Designing a minibinder against very short patch repair endonuclease

A tryptophan, set beside a phenylalanine in an aromatic patch, marks this site on bacterial very short patch repair endonuclease. No binder here has been made or assayed, so structures and outcomes alike are computed predictions.

Target: MSDNLTPEQRSYCMSRIKGKDTSPEVRMRSALHRKGLRFRKHVKELPGKPDIVFSKARVVVFVDGDFWHGYRLPAWENKISDFWKEKISKNRERDAGNDRRLCEMGWTVIRLWQHEVRKDFENCIERVHAILKEKLDQ

Starting binder: NRIYRLVLEIIDILEELEEEEEDVAEGFKQILESLVETDDMDEWEKIVKLMIEVADLHIEEVKNEEAKRLLKQLRKALRALLKEVEEVMERMKQ

The predicted pose of the binder on its target:
């Protein structure tokens, strides 16, 4: 039994944190599926394990959490601890490295912020759809 | 279990904050997911301290007075959680 949370308590807390709201990536996948687009999720063989993978079009989509991928870091850079800056900077470096590797492998990479998916959902869908149509029409 | 009750209190506050500042609440939920996924108390200490820093930053930025009140409540719960985490870490030395 851990000193912080039991496995049962951990599971319950996680379910409460996620709630009934569909995550941005799940909303994206559902909308794309309804448009008749076929994709795979969490392909572990690809750098960064993209949230959505369109194998035929060779397009990958990441839905990045605002906090851990550093959306706010430029504004907060001088007001936060080095621990936070270092952790986010490592995530941003890893993202850039994964993007480069995916591009070298012939993939087109789309990164969307979670807040964009939440508040500008239709534009996010149209952007992905337009890129897919372009790639598939080659 | 005091840690569990404090985590539940934090979740309750974040659910209320979500109604006032959705993007702010979502950021805290992402951090809290990272916290709950580990049983490493050193990581717990670092992450809870981070959440307090983020709460301080948001308190300075938000204009919504209800959100500011909820953020202050959140910061208080996070400080209590930090104290409990530090007490657990102290007992682990014995």

The binder has 94 residues in four helices. Each round applies replacements to the reference, the best design so far. Replaced residues are the binder's, and the partners they touch are the target's.

Round 1 makes E37G in helix 2, where the glutamate rests on M14, and L57I in helix 3, where the leucine lies against W76 and K79. Against the starting design, predicted binding is better, and this variant becomes the reference. G37 only grazes R10 and M14, while I57 keeps the leucine's partners. Binder K46 and I47 now reach W84, which may help, but neither replacement can be credited alone.

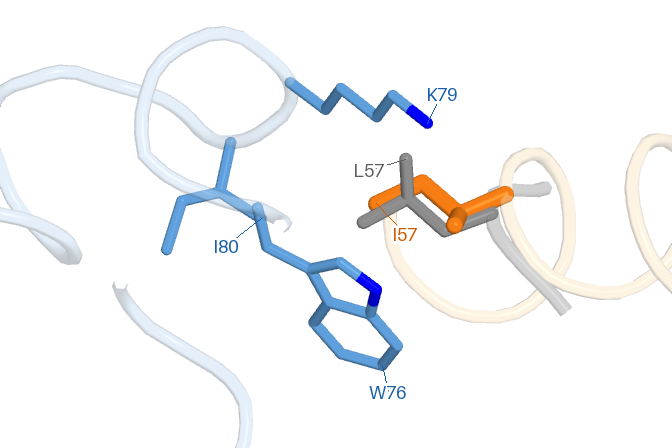
L57I beside target W76, K79 and I80, with the old side chain gray, the new one orange and target residues blue. Only one of the repeated predictions is pictured each time, with dashes for its possible hydrogen bonds; some don't hold up in repeat predictions, and the text doesn't count them.

Round 2 pairs I11V with L50F. I11, in helix 1, touches C13, R16 and I17; L50, in helix 3, sits against F67, W68 and W84. The prediction is a worse binder, and the reference stands. The shorter valine retains only R16, and F50 trades F67 for I80. Either change could loosen the hydrophobic fit.

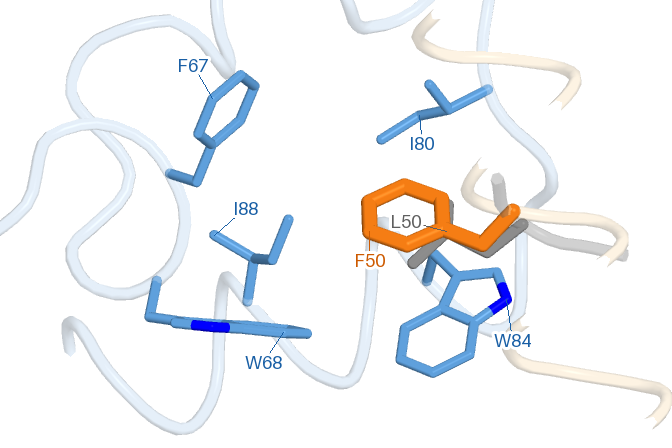
L50F with target F67, W68, I80 and W84.

Round 3 tries Q30T and D39L. Q30, in helix 2, lies against G65 and F67 and hydrogen-bonds to the F67 backbone, W68 and Q114; loop residue D39 skims N4 and R10. Carrying both, the binder is expected to attach far less firmly. T30 merely brushes W68, and L39 remains peripheral. Threonine is probably too short to reach the glutamine's partners.

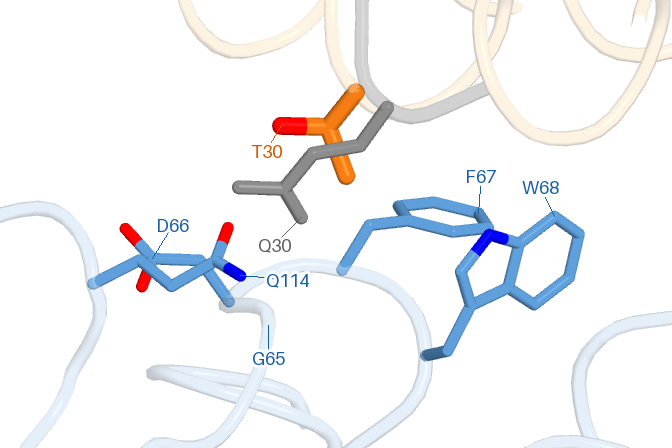
Q30T with target G65, D66, F67, W68 and Q114.

Round 4 puts E53N and V54P into helix 3. E53 hydrogen-bonds to the S81 backbone, and V54 touches F67 and W76. The variant shows far poorer predicted binding. N53 finds no lasting partner, and P54 lies against F83 and W84 instead. Proline lacks a backbone amide hydrogen and may distort the helix.

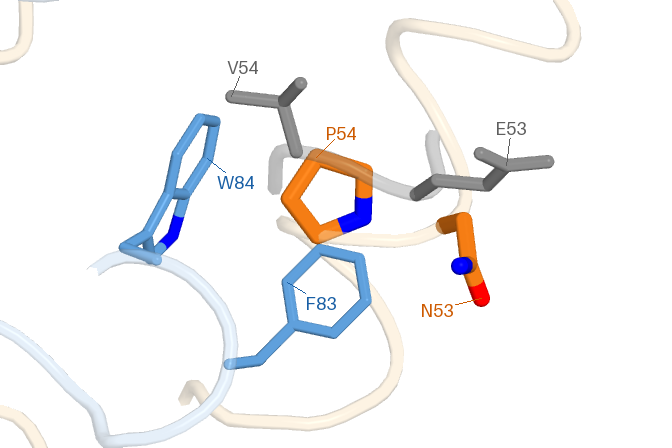
V54P and E53N near target F83 and W84, with the old binder laid onto the new pose.

Round 5 combines E15K, at helix 1's salt bridge to R16, with L50I, at the contact with F67, W68 and W84. Compared with the reference, modelled binding is worse. K15 hydrogen-bonds to the R16 backbone, and I50 exchanges W68 for F83. Losing the charge pair and moving the side chain's branch are both plausible costs.

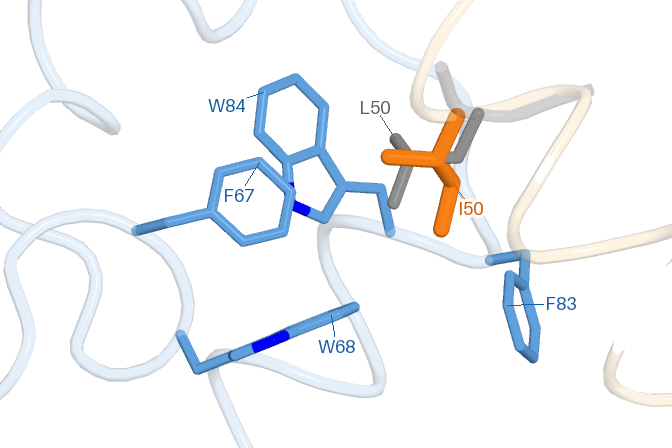
L50I with target F67, W68, F83 and W84.

Round 6 makes L8I and V36W. L8, in helix 1, touches Y12; V36, in helix 2, contacts L5, R10, C13, M14 and I17. The prediction is essentially no change in binding, so the reference stays. I8 keeps Y12, and W36 keeps L5, C13, M14 and a backbone hydrogen bond to R10. This edge apparently has room for a large ring.

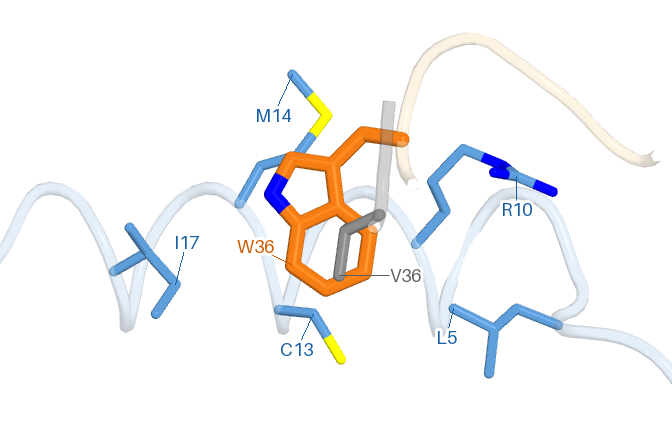
V36W with target L5, R10, C13, M14 and I17.

Round 7 tests Q30L, at the hydrogen bonds to F67, W68 and Q114, with V88H, where helix 4 touches D3. The binder is predicted to hold far less firmly. L30 only skims G65, W68 and Q114, and H88 has no stable contact. Leucine's side chain cannot hydrogen-bond, which suggests that position 30 needs polarity as well as reach.

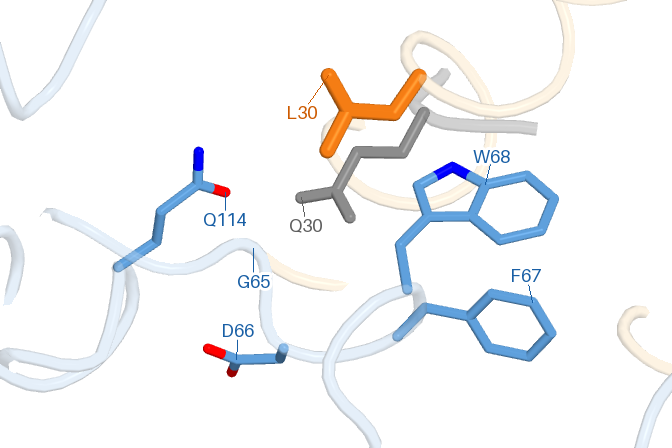
Q30L with target G65, D66, F67, W68 and Q114.

Round 8 joins L50I, again at F67, W68 and W84, to H58L, where a helix 3 histidine rests on W76. The variant shows far poorer computed binding. I50 now touches only F83 and W84, while L58 still meets W76. Leaving the F67 and W68 patch probably hurts, though the histidine's loss may contribute.

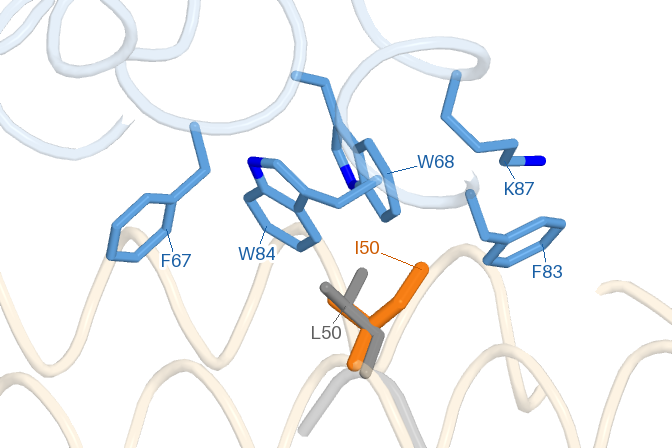
L50I with target F67, W68, F83, W84 and K87.

Round 9 makes E15M and D39A, replacing the acid paired with R16 and the one lightly touching N4 and R10. Against the reference, predicted binding is far worse. The variant has no reliably modelled placement, so contacts cannot explain the result. Methionine cannot form the R16 salt bridge, but either lost charge could matter.

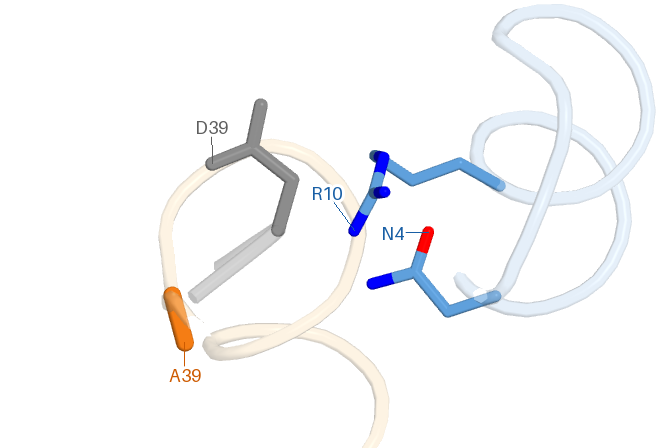
D39A near target N4 and R10, with the variant laid onto the earlier design's pose.

Round 10 pairs I31V with E61Q. I31, in helix 2, presses on F67 and W68; E61, in helix 3, forms a salt bridge with K79. The prediction is a far worse binder. V31 keeps both aromatics and adds W84, but neutral Q61 only brushes W76. The missing salt bridge is one likely cost.

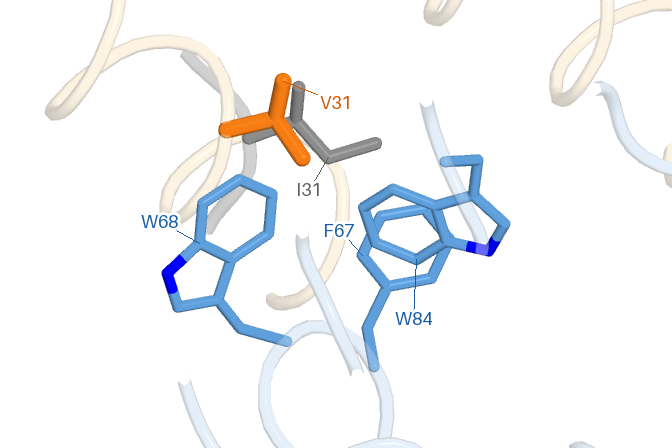
I31V with target F67, W68 and W84.

Round 11 takes I31V, at F67 and W68, with L32Y, whose leucine touches I17. The binder is expected to attach less firmly. V31 retains its partners, and Y32 adds C13 while binder V7 and I11 lose it. The tyrosine may crowd helix 1, or the smaller valine may fill its place less well.

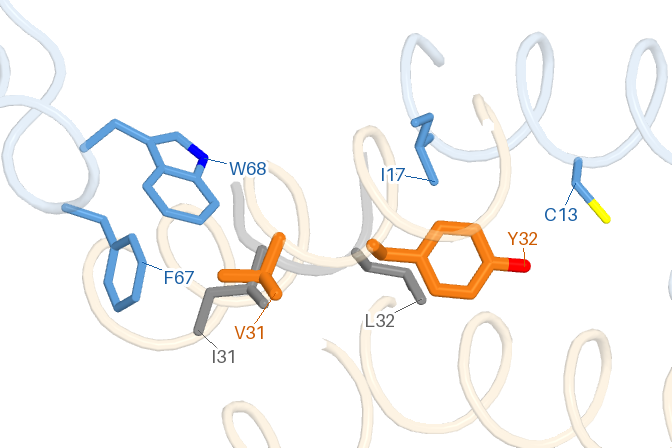
I31V and L32Y with target C13, I17, F67 and W68.

Round 12 makes I31D and H58Y, replacing side chains that rest on F67 and W68, and on W76, respectively. The variant shows far poorer predicted binding. Y58 keeps W76 and hydrogen-bonds to R72, but D31 hardly meets the aromatics, and binder Q30 and S34 lose hydrogen bonds there. A charge probably suits this hydrophobic spot badly.

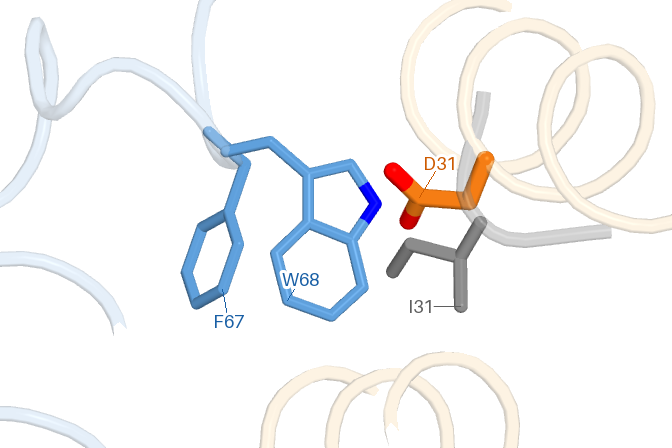
I31D with target F67 and W68.

Round 13 tries Q30E, at the hydrogen-bonding site around F67, and H58S, at the W76 contact. Compared with the reference, modelled binding is far worse. E30 hydrogen-bonds to the backbone of D66, F67 and W68, although close to D66's negative charge. S58 loses steady contact. Repulsion or the uncovered W76 could be responsible.

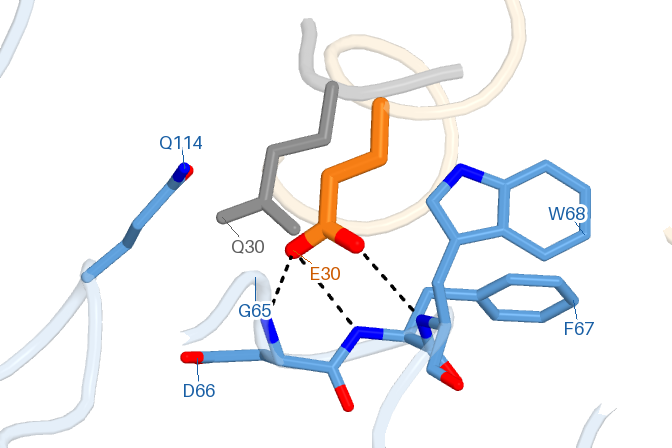
Q30E with target G65, D66, F67, W68 and Q114.

Round 14 combines Q30E, at that same site, with E26H, where a helix 2 glutamate forms a salt bridge with R118. The prediction is a better binder, and it becomes the reference. H26 stays against R118 without the salt bridge, and E30 again binds the backbone of D66, F67 and W68. A carboxylate plausibly suits these backbone amides, which points to H58S as the previous round's liability, although E26H may also help here.

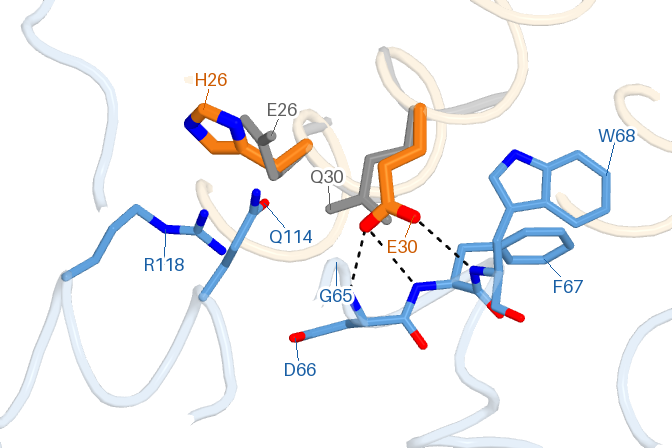
Q30E and E26H with target G65, D66, F67, W68, Q114 and R118.

Round 15 makes I3L and V88A, near the binder's two ends, where I3 touches N4 and V88 touches D3. The binder is expected to attach about as firmly, and the reference is kept. L3 grazes D3 and N4, while A88 still meets D3. These peripheral contacts seem tolerant of modest changes.

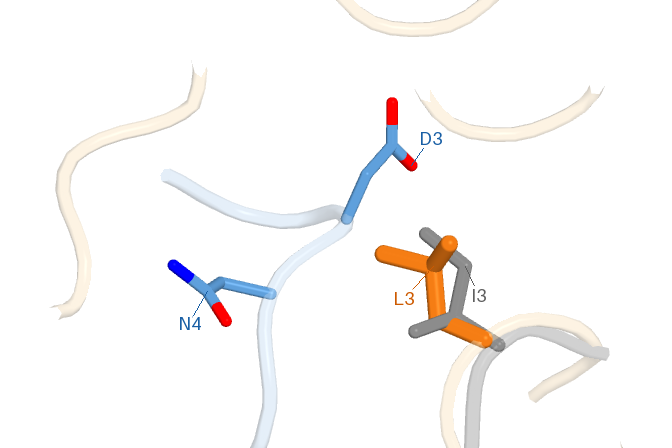
I3L with target D3 and N4.

Round 16 puts G27D and V36L into helix 2. G27 scarcely reaches F67, and V36 contacts L5, R10, C13, M14 and I17. The variant shows better predicted binding and becomes the reference. D27 lies against F67 and forms a salt bridge with R72, while L36 touches just C13 and M14. The new charge pair is the likelier source of the gain, though it is not tested alone.

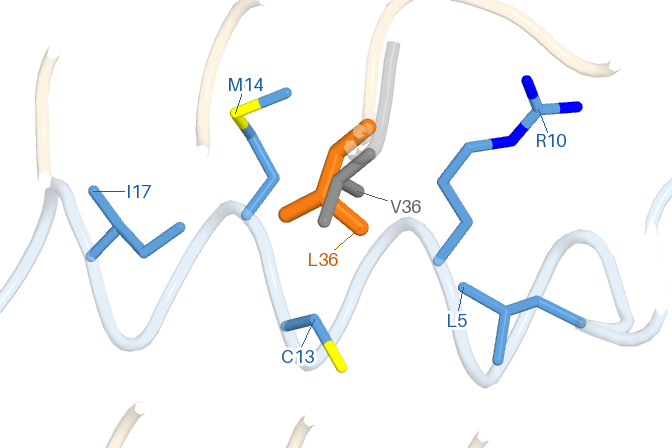
V36L with target L5, R10, C13, M14 and I17.

Round 17 tests I31M, at F67 and W68, with K46A, where a helix 3 lysine brushes W84. Against the reference, computed binding is about equivalent, so neither is retained. M31 keeps both aromatics, and A46 settles against W84. Methionine probably supplies enough hydrophobic bulk to stand in for isoleucine.

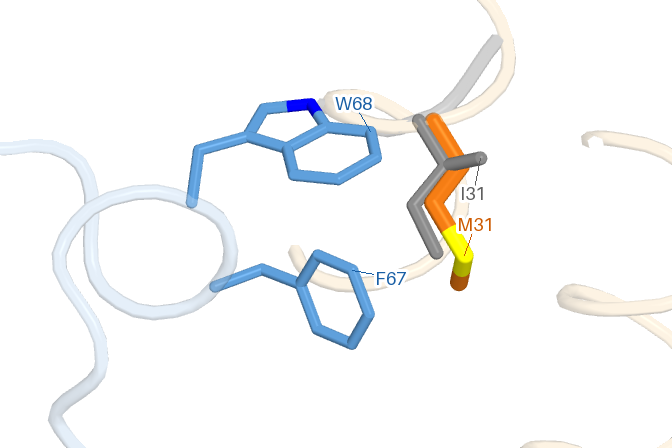
I31M with target F67 and W68.

The best design overall comes from round 16 and carries E26H, G27D, Q30E, V36L, E37G and L57I. Its predicted binding is far better than the start's, and its interface is modelled with confidence.

Final binder: NRIYRLVLEIIDILEELEEEEEDVAHDFKEILESLLGTDDMDEWEKIVKLMIEVADIHIEEVKNEEAKRLLKQLRKALRALLKEVEEVMERMKQ

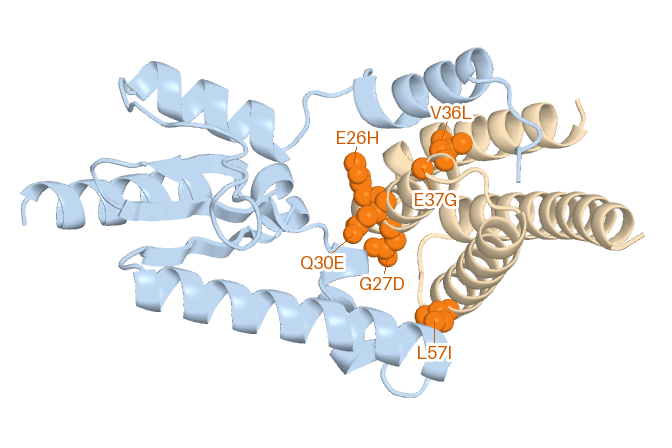
The final complex, with the target pale blue, the binder pale orange and side chains that differ from the start as orange spheres.

The predictions favor a binder that covers target F67 and W68 with hydrophobic side chains: isoleucine or methionine at binder position 31, leucine at 50 and valine at 54. Beside them, position 30 does best with a long hydrogen-bond acceptor, glutamate in the best design, reaching the target backbone from D66 to W68. Binder I57 and H58 cover target W76, while binder I11, L32 and L36 cover the patch at target C13, M14 and I17. Around these, the predictions favor acids at binder positions 15, 27 and 61, facing target R16, R72 and K79. Positions 3, 8, 36 and 46 appear more forgiving.

Since replacements come in pairs, the cautions are inferences. The predictions argue against threonine or leucine at 30, valine or aspartate at 31, isoleucine or phenylalanine at 50, proline in helix 3, replacing H58, and removing the acids at 15, 39 or 61.